The starting design was a 68-residue, three-helix minibinder set against a lipoprotein from the Chryseobacterium group. Its third helix made most of the contacts, with support from the first.

Target sequence: MKYFLYIFFVLLSNCKQEKNELNENDIIGIVHQSNNIVNNITDNYYILDNRFKNPGKHSLEMTSNDITTIKKKIIEEGIDKLDSNLKFVKSCKKVCLSEITIKYKSGKVQHFIFDNYLYKSQINNRAYKKIASLEEVIAEIIMKKKIDPESVNVNI

Starting binder sequence: STEDLVYATFIEIEDSDDAEEAIELLEKAAALIEYFKENSDDEEMYKRLKLHLRMNILEVGLKFFANQ

Predicted structure:
């Protein structure tokens, strides 16, 4: 009699079994902000305020492959397993801050705020390094869309 | 530190209302980043500074020069 209830609860658990692996379709929102530009990756637009020549909402022109690349980076680094609200802030100057927001199909939301000045002091912090490597992928894709590196005459 | 000077220069770029000033500040930041490379073994920090320089180049371009 007791084992019947136990078996019944086990069967119910199997019907609502959580996925052990995150897939790309489970990531429904990705927003990156650095400086004064807000990039909504998954909705494929960026926002400029009134200080810009053309304020308002603009297309990022992301391809499905671009968005998939970013989602795969989140999965590969296990970003979804990090605490939902991580702040790595020392300098308090907003210009050196980056922000990443990730929304999941489950309703989970992650917010990361990180100071790029801290990168050197955080070299042994796994969470910081994972978030910074995600930003690198995001930023490289955005810059290839907006500024052809070969067409910019700033020699480095 | 040199990286502190780079980030201070980025703050000046954000506060600039003049395209020629912003370009000069970008060139200053680029020079400071190359000085960092010549005087430090920290390749990861160098890559981060260059990444953020390129992000500031994008912002200056959109702010002063873009036609959309």
């Amino acid at each position: 009699m007791k084992y019947f209830l136990y078996i019944f609860f086990v069967l119910l658990s199997n019907c609502k079994q959580e996925k052990n692996e995150l897939n790309e379709n489970d990531i429904i929102g990705i927003v990156h902000q650095s400086n004064n530009i807000v990039n909504n990756i998954t909705d494929n637009y960026y926002i400029l305020d009134n200080r810009f020549k053309n304020p308002g909402k603009h297309s990022l022109e992301m391809t499905s492959n671009d968005i998939t690349t970013i989602k795969k980076k989140i999965i590969e680094e296990g970003i979804d397993k990090l605490d939902s609200n991580l702040k790595f802030v020392k300098s308090c100057k907003k210009v050196c801050l980056s922000e990443i927001t990730i929304k999941y199909k489950s309703g989970k939301v992650q917010h990361f705020i990180f100071d790029n000045y801290l990168y050197k002091s955080q070299i042994n912090n796994r969470a910081y390094k994972k978030i910074a490597s995600l930003e690198e992928v995001i930023a490289e894709i955005i810059m290839k869309k907006k500024i052809d590196p070969e067409s910019v005459n700033v020699n480095i | 530190s040199t990286e502190d000077l780079v980030y201070a220069t980025f703050i000046e770029i954000e506060d600039s209302d003049d395209a020629e000033e912003a370009i000069e500040l970008l060139e200053k930041a680029a020079a400071l980043i190359e000085y960092f490379k010549e005087n430090s073994d920290d390749e990861e920090m160098y890559k981060r500074l260059k990444l953020h320089l390129r992000m500031n180049i994008l912002e200056v371009g959109l702010k002063f020069f873009a036609n959309q």

Early in helix 3, binder Arg48 formed a salt bridge with target Glu135 and, like binder His52, hydrogen-bonded to target Asn116. Further along, binder Met55, Leu58 and Leu62 covered a more hydrophobic surface that included target Ala139, Ile147, Leu48 and Phe52. Helix 1 lay against target Tyr117 and Val95.

All structures and outcomes were computed rather than measured, with each effect judged by comparing predicted interfaces. Each step changed the binder and was compared with the baseline, the best design up to that point.

## Step 1: E3D + A30G

E3D + A30G scored level with the starting design and was not kept. Binder Glu3 had only grazed target Tyr117 and Lys120, whereas the shorter Asp3 formed a salt bridge with that lysine. Gly30 in binder helix 2 barely reached target Ile156. Exposed salt bridges often contribute little, which may apply here.

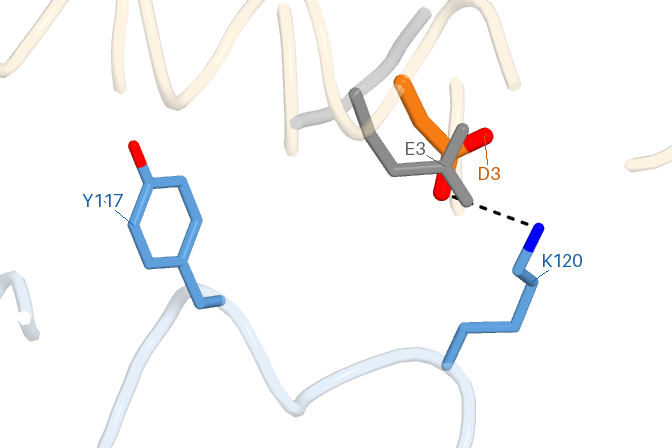
E3D beside target Tyr117 and Lys120, with the old side chain in gray, the new one in orange and target residues in blue. These views use one predicted model apiece and draw its polar contacts as dashes; the text follows the consensus of the predictions, so the two can differ.

## Step 2: L51W

L51W was predicted to weaken binding and was dropped. Binder Leu51, in helix 3, had rested against target Glu136, and the tryptophan spread onto target Glu135 and Ala139 as well. However, binder Arg48 lost its hydrogen bond to the backbone of target Ala132, and binder His52 lost its bond to target Asn116. The bulky ring probably disturbed these neighbors.

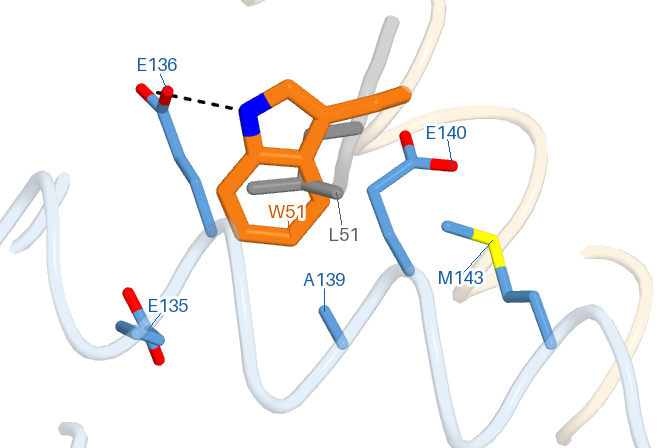
L51W with target Glu135, Glu136 and Ala139.

## Step 3: M45A + L62F

The calculation strongly disfavored M45A + L62F, so the baseline stood. Binder position 45 was marginal to the interface before and after. Binder Phe62 kept the leucine's contacts with target Leu48 and Phe52 and added Ile37 and Tyr46, but binder Arg48, Ile57 and Glu59 all lost contacts. The ring may have been too large to let helix 3 settle, although M45A could have contributed.

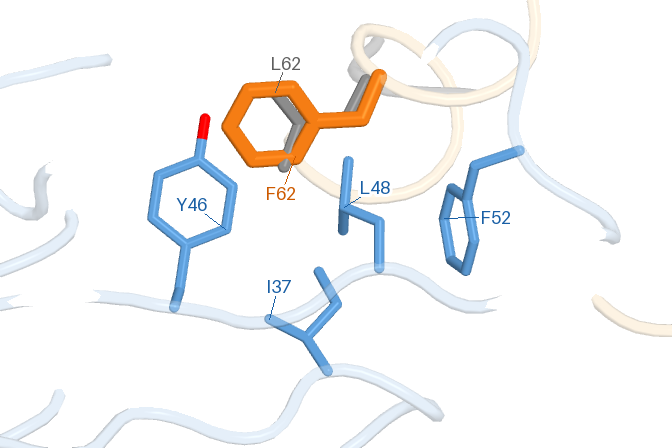
L62F among target Ile37, Tyr46, Leu48 and Phe52.

## Step 4: E44Q + E59D

E44Q + E59D scored below the baseline and was discarded. Binder Gln44 lost the glutamate's hydrogen bond to target Tyr119. Binder Asp59, one methylene shorter than before, still bonded to target Asn35 but no longer reached Asn36, Ile37 or Phe52. Either loss could have accounted for the result.

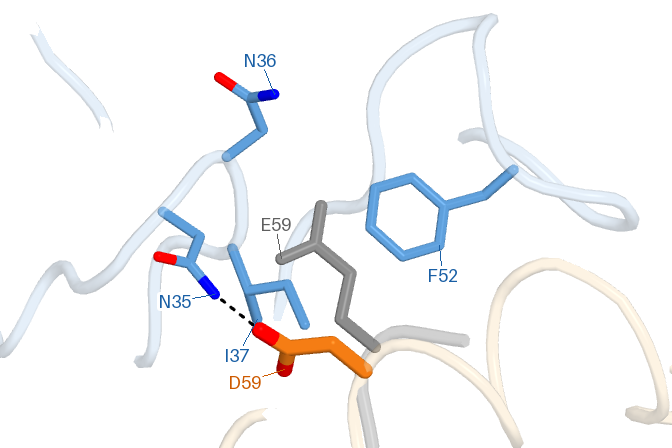
E59D with target Asn35, Asn36, Ile37 and Phe52.

## Step 5: R48N + H52Q

R48N + H52Q scored far below the baseline and was not kept. Binder Arg48 had linked target Asn116, Tyr119, Ala132 and Glu135, with binder His52 also bonding to Asn116. The variant could not be placed reliably, so its contacts were unknown. Asparagine has neither the reach nor the charge of arginine, making loss of this network a plausible cause.

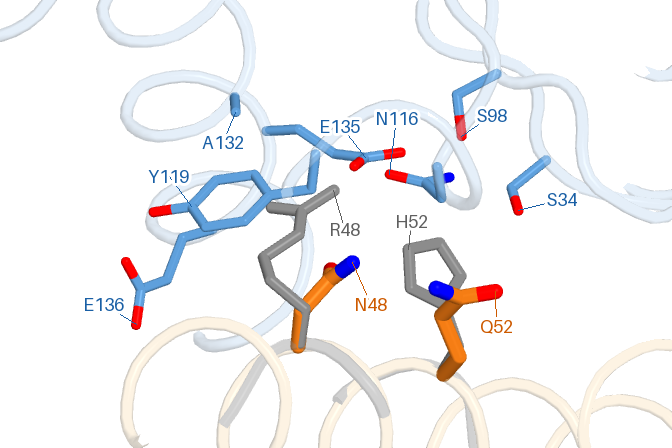
R48N + H52Q laid onto the earlier design's pose, near target Asn116, Tyr119, Ala132 and Glu135.

## Step 6: D4E + K50A

Predicted binding was essentially unchanged by D4E + K50A, and neither change was retained. Binder Glu4 lay against target Tyr117 and hydrogen-bonded to it, just as the aspartate had. Binder Lys50 had only brushed target Ile156, so alanine apparently removed little of value.

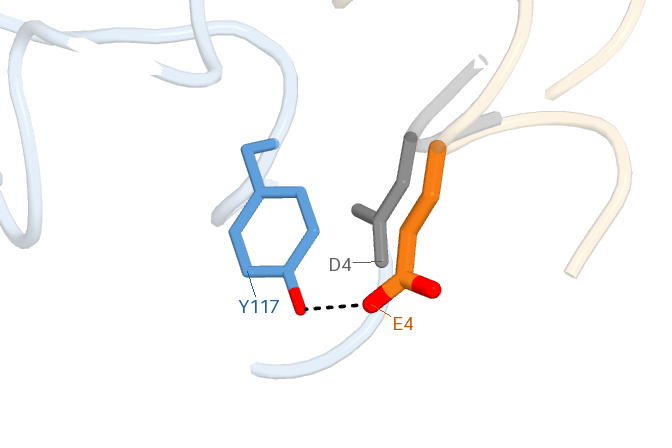
D4E next to target Tyr117.

## Step 7: E44Q + K63E

E44Q + K63E scored about the same as the baseline, which stayed in place. Binder Glu63 gained a salt bridge with target Arg51 and stayed against Phe52, but lost the main-chain hydrogen bond to target Lys53, perhaps an even trade. Binder Gln44 again gave up the bond to target Tyr119. Its tolerance here suggested that E59D had been the costlier change in step 4.

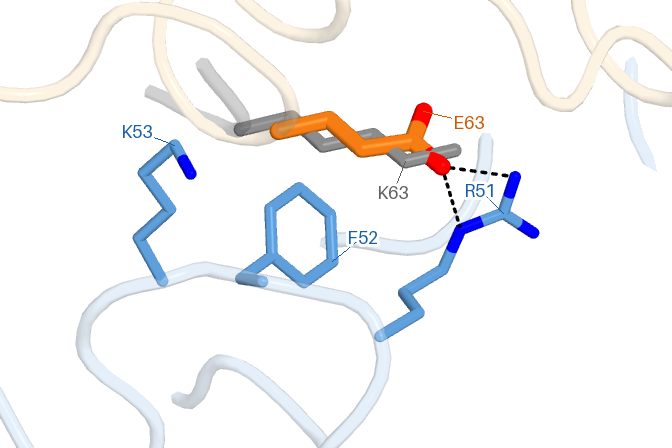
K63E with target Arg51, Phe52 and Lys53.

## Step 8: Q68L

The calculation was indifferent to Q68L, and it was not adopted. The binder's last residue exchanged a hydrogen bond to target Tyr46 for hydrophobic contact with target Ile147. Chain ends tend to be mobile, which may explain why neither arrangement had an advantage.

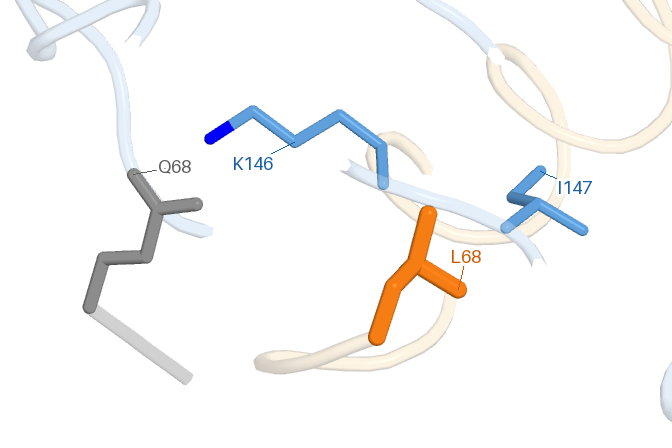
Q68L near target Lys146 and Ile147, with the old binder laid onto the new pose.

## Step 9: N56F

N56F made no appreciable difference to predicted binding and was set aside. Binder Asn56 had hydrogen-bonded to target Asn35, and the phenylalanine leaned on the same residue instead. That bond therefore seemed replaceable, and this spot in helix 3 appeared to have room for a ring.

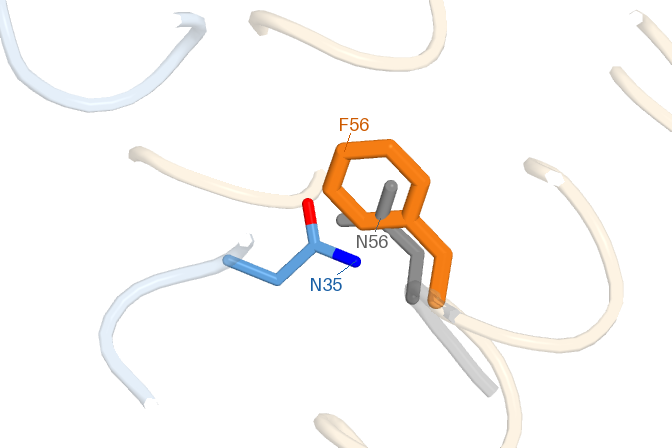
N56F beside target Asn35.

## Step 10: L58R + Q68E

L58R + Q68E was predicted to strengthen binding and became the baseline. Binder Leu58 had lain against target Lys146 and Ile147, whereas Arg58 reached target Ile142. Arginine's long aliphatic stem can cover hydrophobic surface while leaving its charge exposed, which may have suited this site. Binder Glu68 lost the bond to target Tyr46 and only skimmed Asn54 and His58, while the backbone of binder Ala66 gained a bond to target Lys53. This step did not separate the two changes.

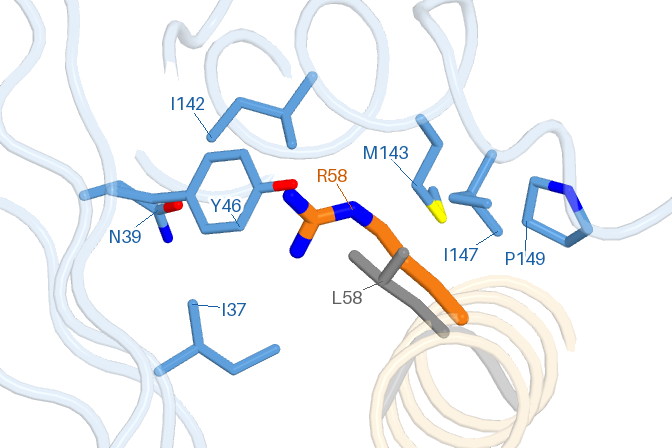
L58R with target Ile37, Asn39, Ile142, Met143 and Ile147.

## Step 11: K63R

K63R scored above the baseline and was carried forward. Like the lysine, binder Arg63 lay against target Arg51 and Phe52, despite the neighboring positive charge, and kept the main-chain bond to target Lys53. Elsewhere, binder Glu14 and Glu59 gained salt bridges with target Arg51, while Glu59 lost its bonds to target Asn35 and Asn36, and binder Ala66 its bond to Lys53. This rearrangement may have helped, but the contacts of position 63 itself did not explain the gain.

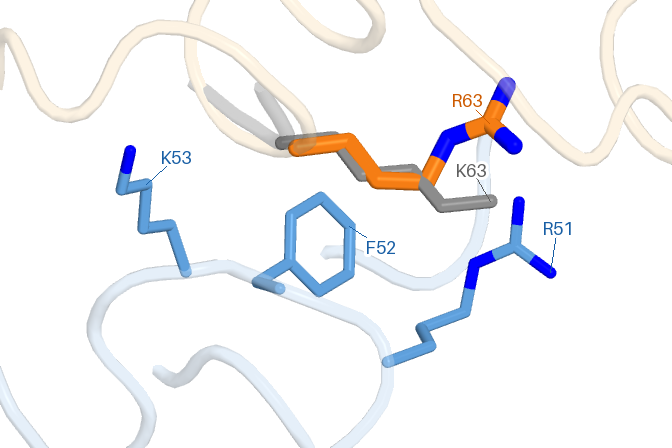
K63R alongside target Arg51, Phe52 and Lys53.

## Step 12: K47Y + R58D

K47Y + R58D was predicted to weaken binding greatly and was rejected. Binder Lys47 had formed a salt bridge with target Glu136, and binder Arg58 had covered target Ile142 and Ile147. No dependable pose emerged for the variant. Removing two positive charges near an acidic target helix, or placing a short carboxylate by hydrophobic residues, could each have been responsible.

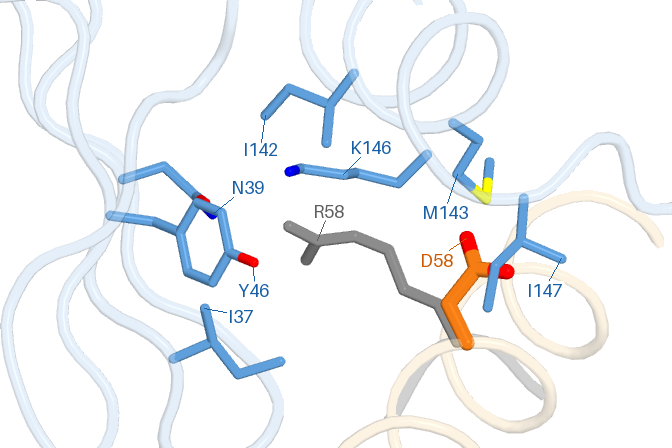
R58D laid onto the earlier design's pose, near target Ile142, Met143 and Ile147.

## Step 13: E34D + R54E

E34D + R54E was neither favored nor disfavored, and the baseline was unchanged. Binder position 34 stayed at the fringe, near target Ile156. Binder Glu54 kept contact with target Met143 but lost the arginine's salt bridge to Glu140 and its contact with Pro149. A new bridge between binder Arg48 and target Glu136 may have offset the charge reversal.

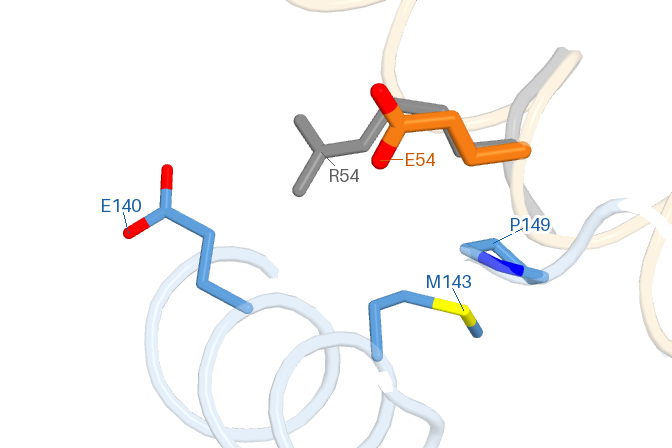
R54E with target Glu140, Met143 and Pro149.

## Step 14: E27A + E68Q

E27A + E68Q scored on a par with the baseline and was not kept. Binder Ala27 lost the glutamate's contact with target Asn155. Binder Gln68 rested against target Asn54 and His58, where Glu68 had hydrogen-bonded to the histidine in the baseline. Since restoring glutamine had no evident cost, L58R was the likelier source of the gain in step 10.

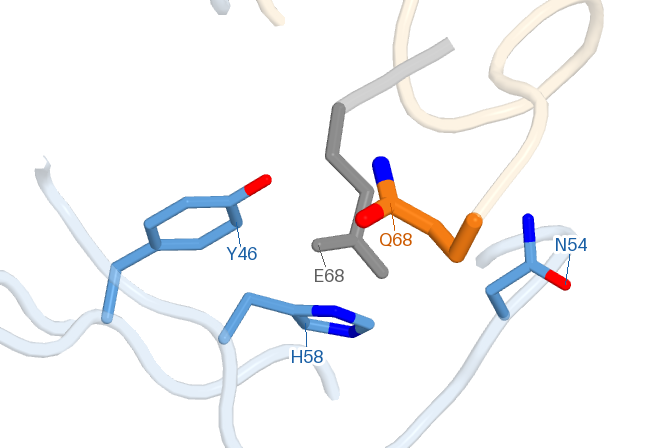
E68Q near target Tyr46, Asn54 and His58, with the old binder laid onto the new pose.

## Step 15: E3Q + R63Q

E3Q + R63Q was disfavored by the calculation and dropped. Neutral Gln3 could not keep the salt bridge that binder Glu3 made with target Lys120 in this baseline. Binder Gln63 still touched target Phe52 but lost contact with Arg51 and the main-chain bond to Lys53. The result fitted a preference for arginine at position 63, although both changes may have mattered.

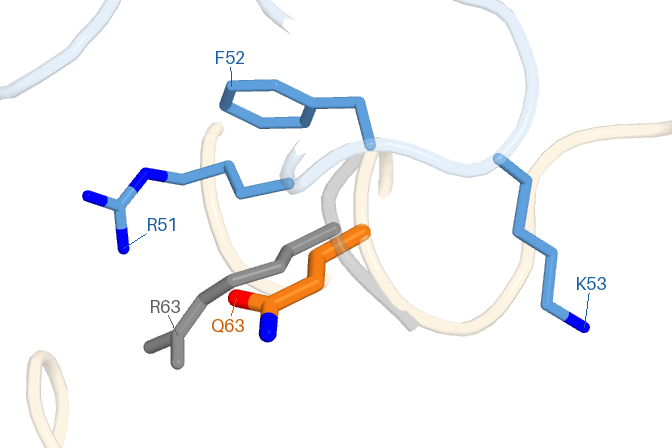
R63Q with target Arg51, Phe52 and Lys53.

## Step 16: H52L + A66G

The calculation favored H52L + A66G, and both changes entered the baseline. Binder Leu52 stayed against target Asn116 without the histidine's hydrogen bond, and binder Gly66 lost a backbone bond to target Asn54. The gains lay elsewhere: binder Glu14 bonded to the backbone of target Val95, and binder Arg54 and Arg58 reached target Ile147 and Ile37, respectively. A helix-favoring leucine or a more flexible tail may have improved the fit. The result also pointed to Arg48 as the more serious loss in step 5, though glutamine and leucine need not behave alike at position 52.

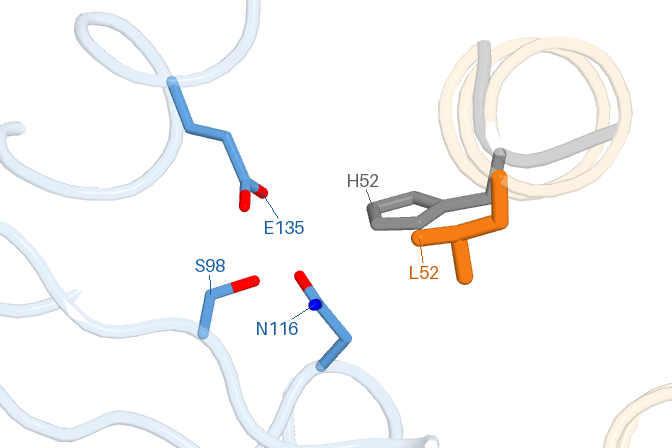
H52L with target Ser98, Asn116 and Glu135.

## Step 17: E34Q

E34Q left predicted binding much as it was and was not adopted. Neither side chain at this position in binder helix 2 made lasting contact with the target, so its charge probably mattered little. Binder Glu68 lost a hydrogen bond to target Tyr46 without evident penalty.

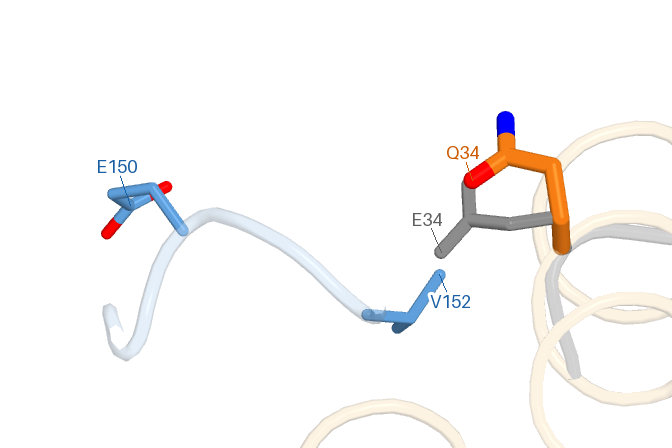
E34Q with target Glu150 and Val152.

## Step 18: L51D

L51D scored far below the baseline and was rejected. Where binder Leu51 had rested against target Glu136, aspartate put one negative charge beside another. Binder Arg48 also lost its bond to the backbone of target Ala132, and binder Arg54 its contact with target Ile147. Repulsion and lost nonpolar contact were the likely causes. Together with step 2, this suggested a site sensitive to both charge and size.

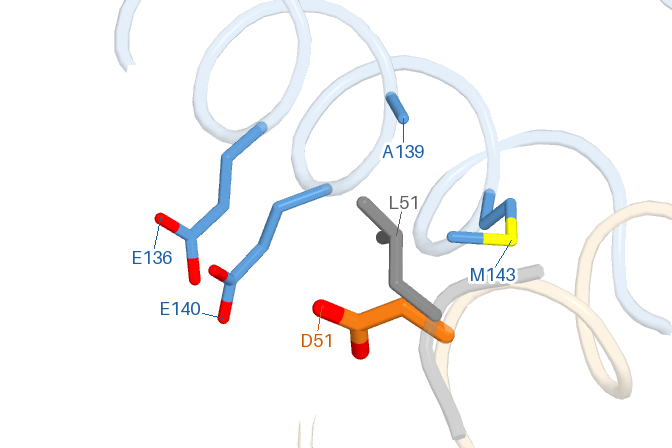
L51D with target Glu136, Ala139, Glu140 and Met143.

## The final design and the target's preferences

The best design came from step 16. It carried H52L + L58R + K63R + A66G + Q68E, scored far above the start and had a confidently predicted interface.

Final binder sequence: STEDLVYATFIEIEDSDDAEEAIELLEKAAALIEYFKENSDDEEMYKRLKLLLRMNIREVGLRFFGNE

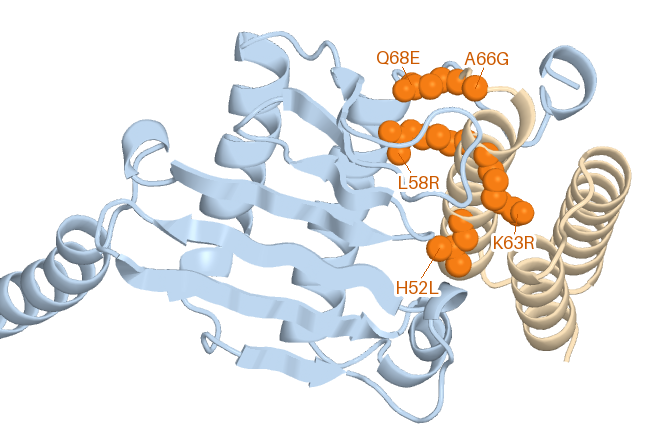
The final complex, with the target in pale blue, the binder in pale orange and side chains that differ from the start as orange spheres.

The predictions favored a binder whose third helix offered positive charge to the target's acidic helix. Binder Arg48 appeared central, pairing with target Glu135 and bonding to Asn116 and Ala132, while binder Lys47 paired with target Glu136. Beside them, medium-sized nonpolar side chains suited the binder: leucine was preferred at position 51, and Leu52 was favored together with Gly66.

Further along, the preferred binder had arginine at position 58, lying across target Ile37, Ile142 and Met143 and bonding to Asn39. It also had the reach of glutamate at 59, leucine at 62 against target Tyr46, Leu48 and Phe52, and arginine at 63 against target Arg51 and Phe52. Binder positions 4, 27, 30, 34, 50, 54, 56 and 68 tolerated the changes tried.

The clearest things to avoid were an acid or a bulky ring at binder position 51. Paired changes also argued, less directly, against shortening Arg48 or Glu59, placing an acid at 58, enlarging Leu62 or putting glutamine at 63. Larger rings at 51 and 62 touched more of the target, yet the calculation preferred the designs that kept the surrounding contacts intact.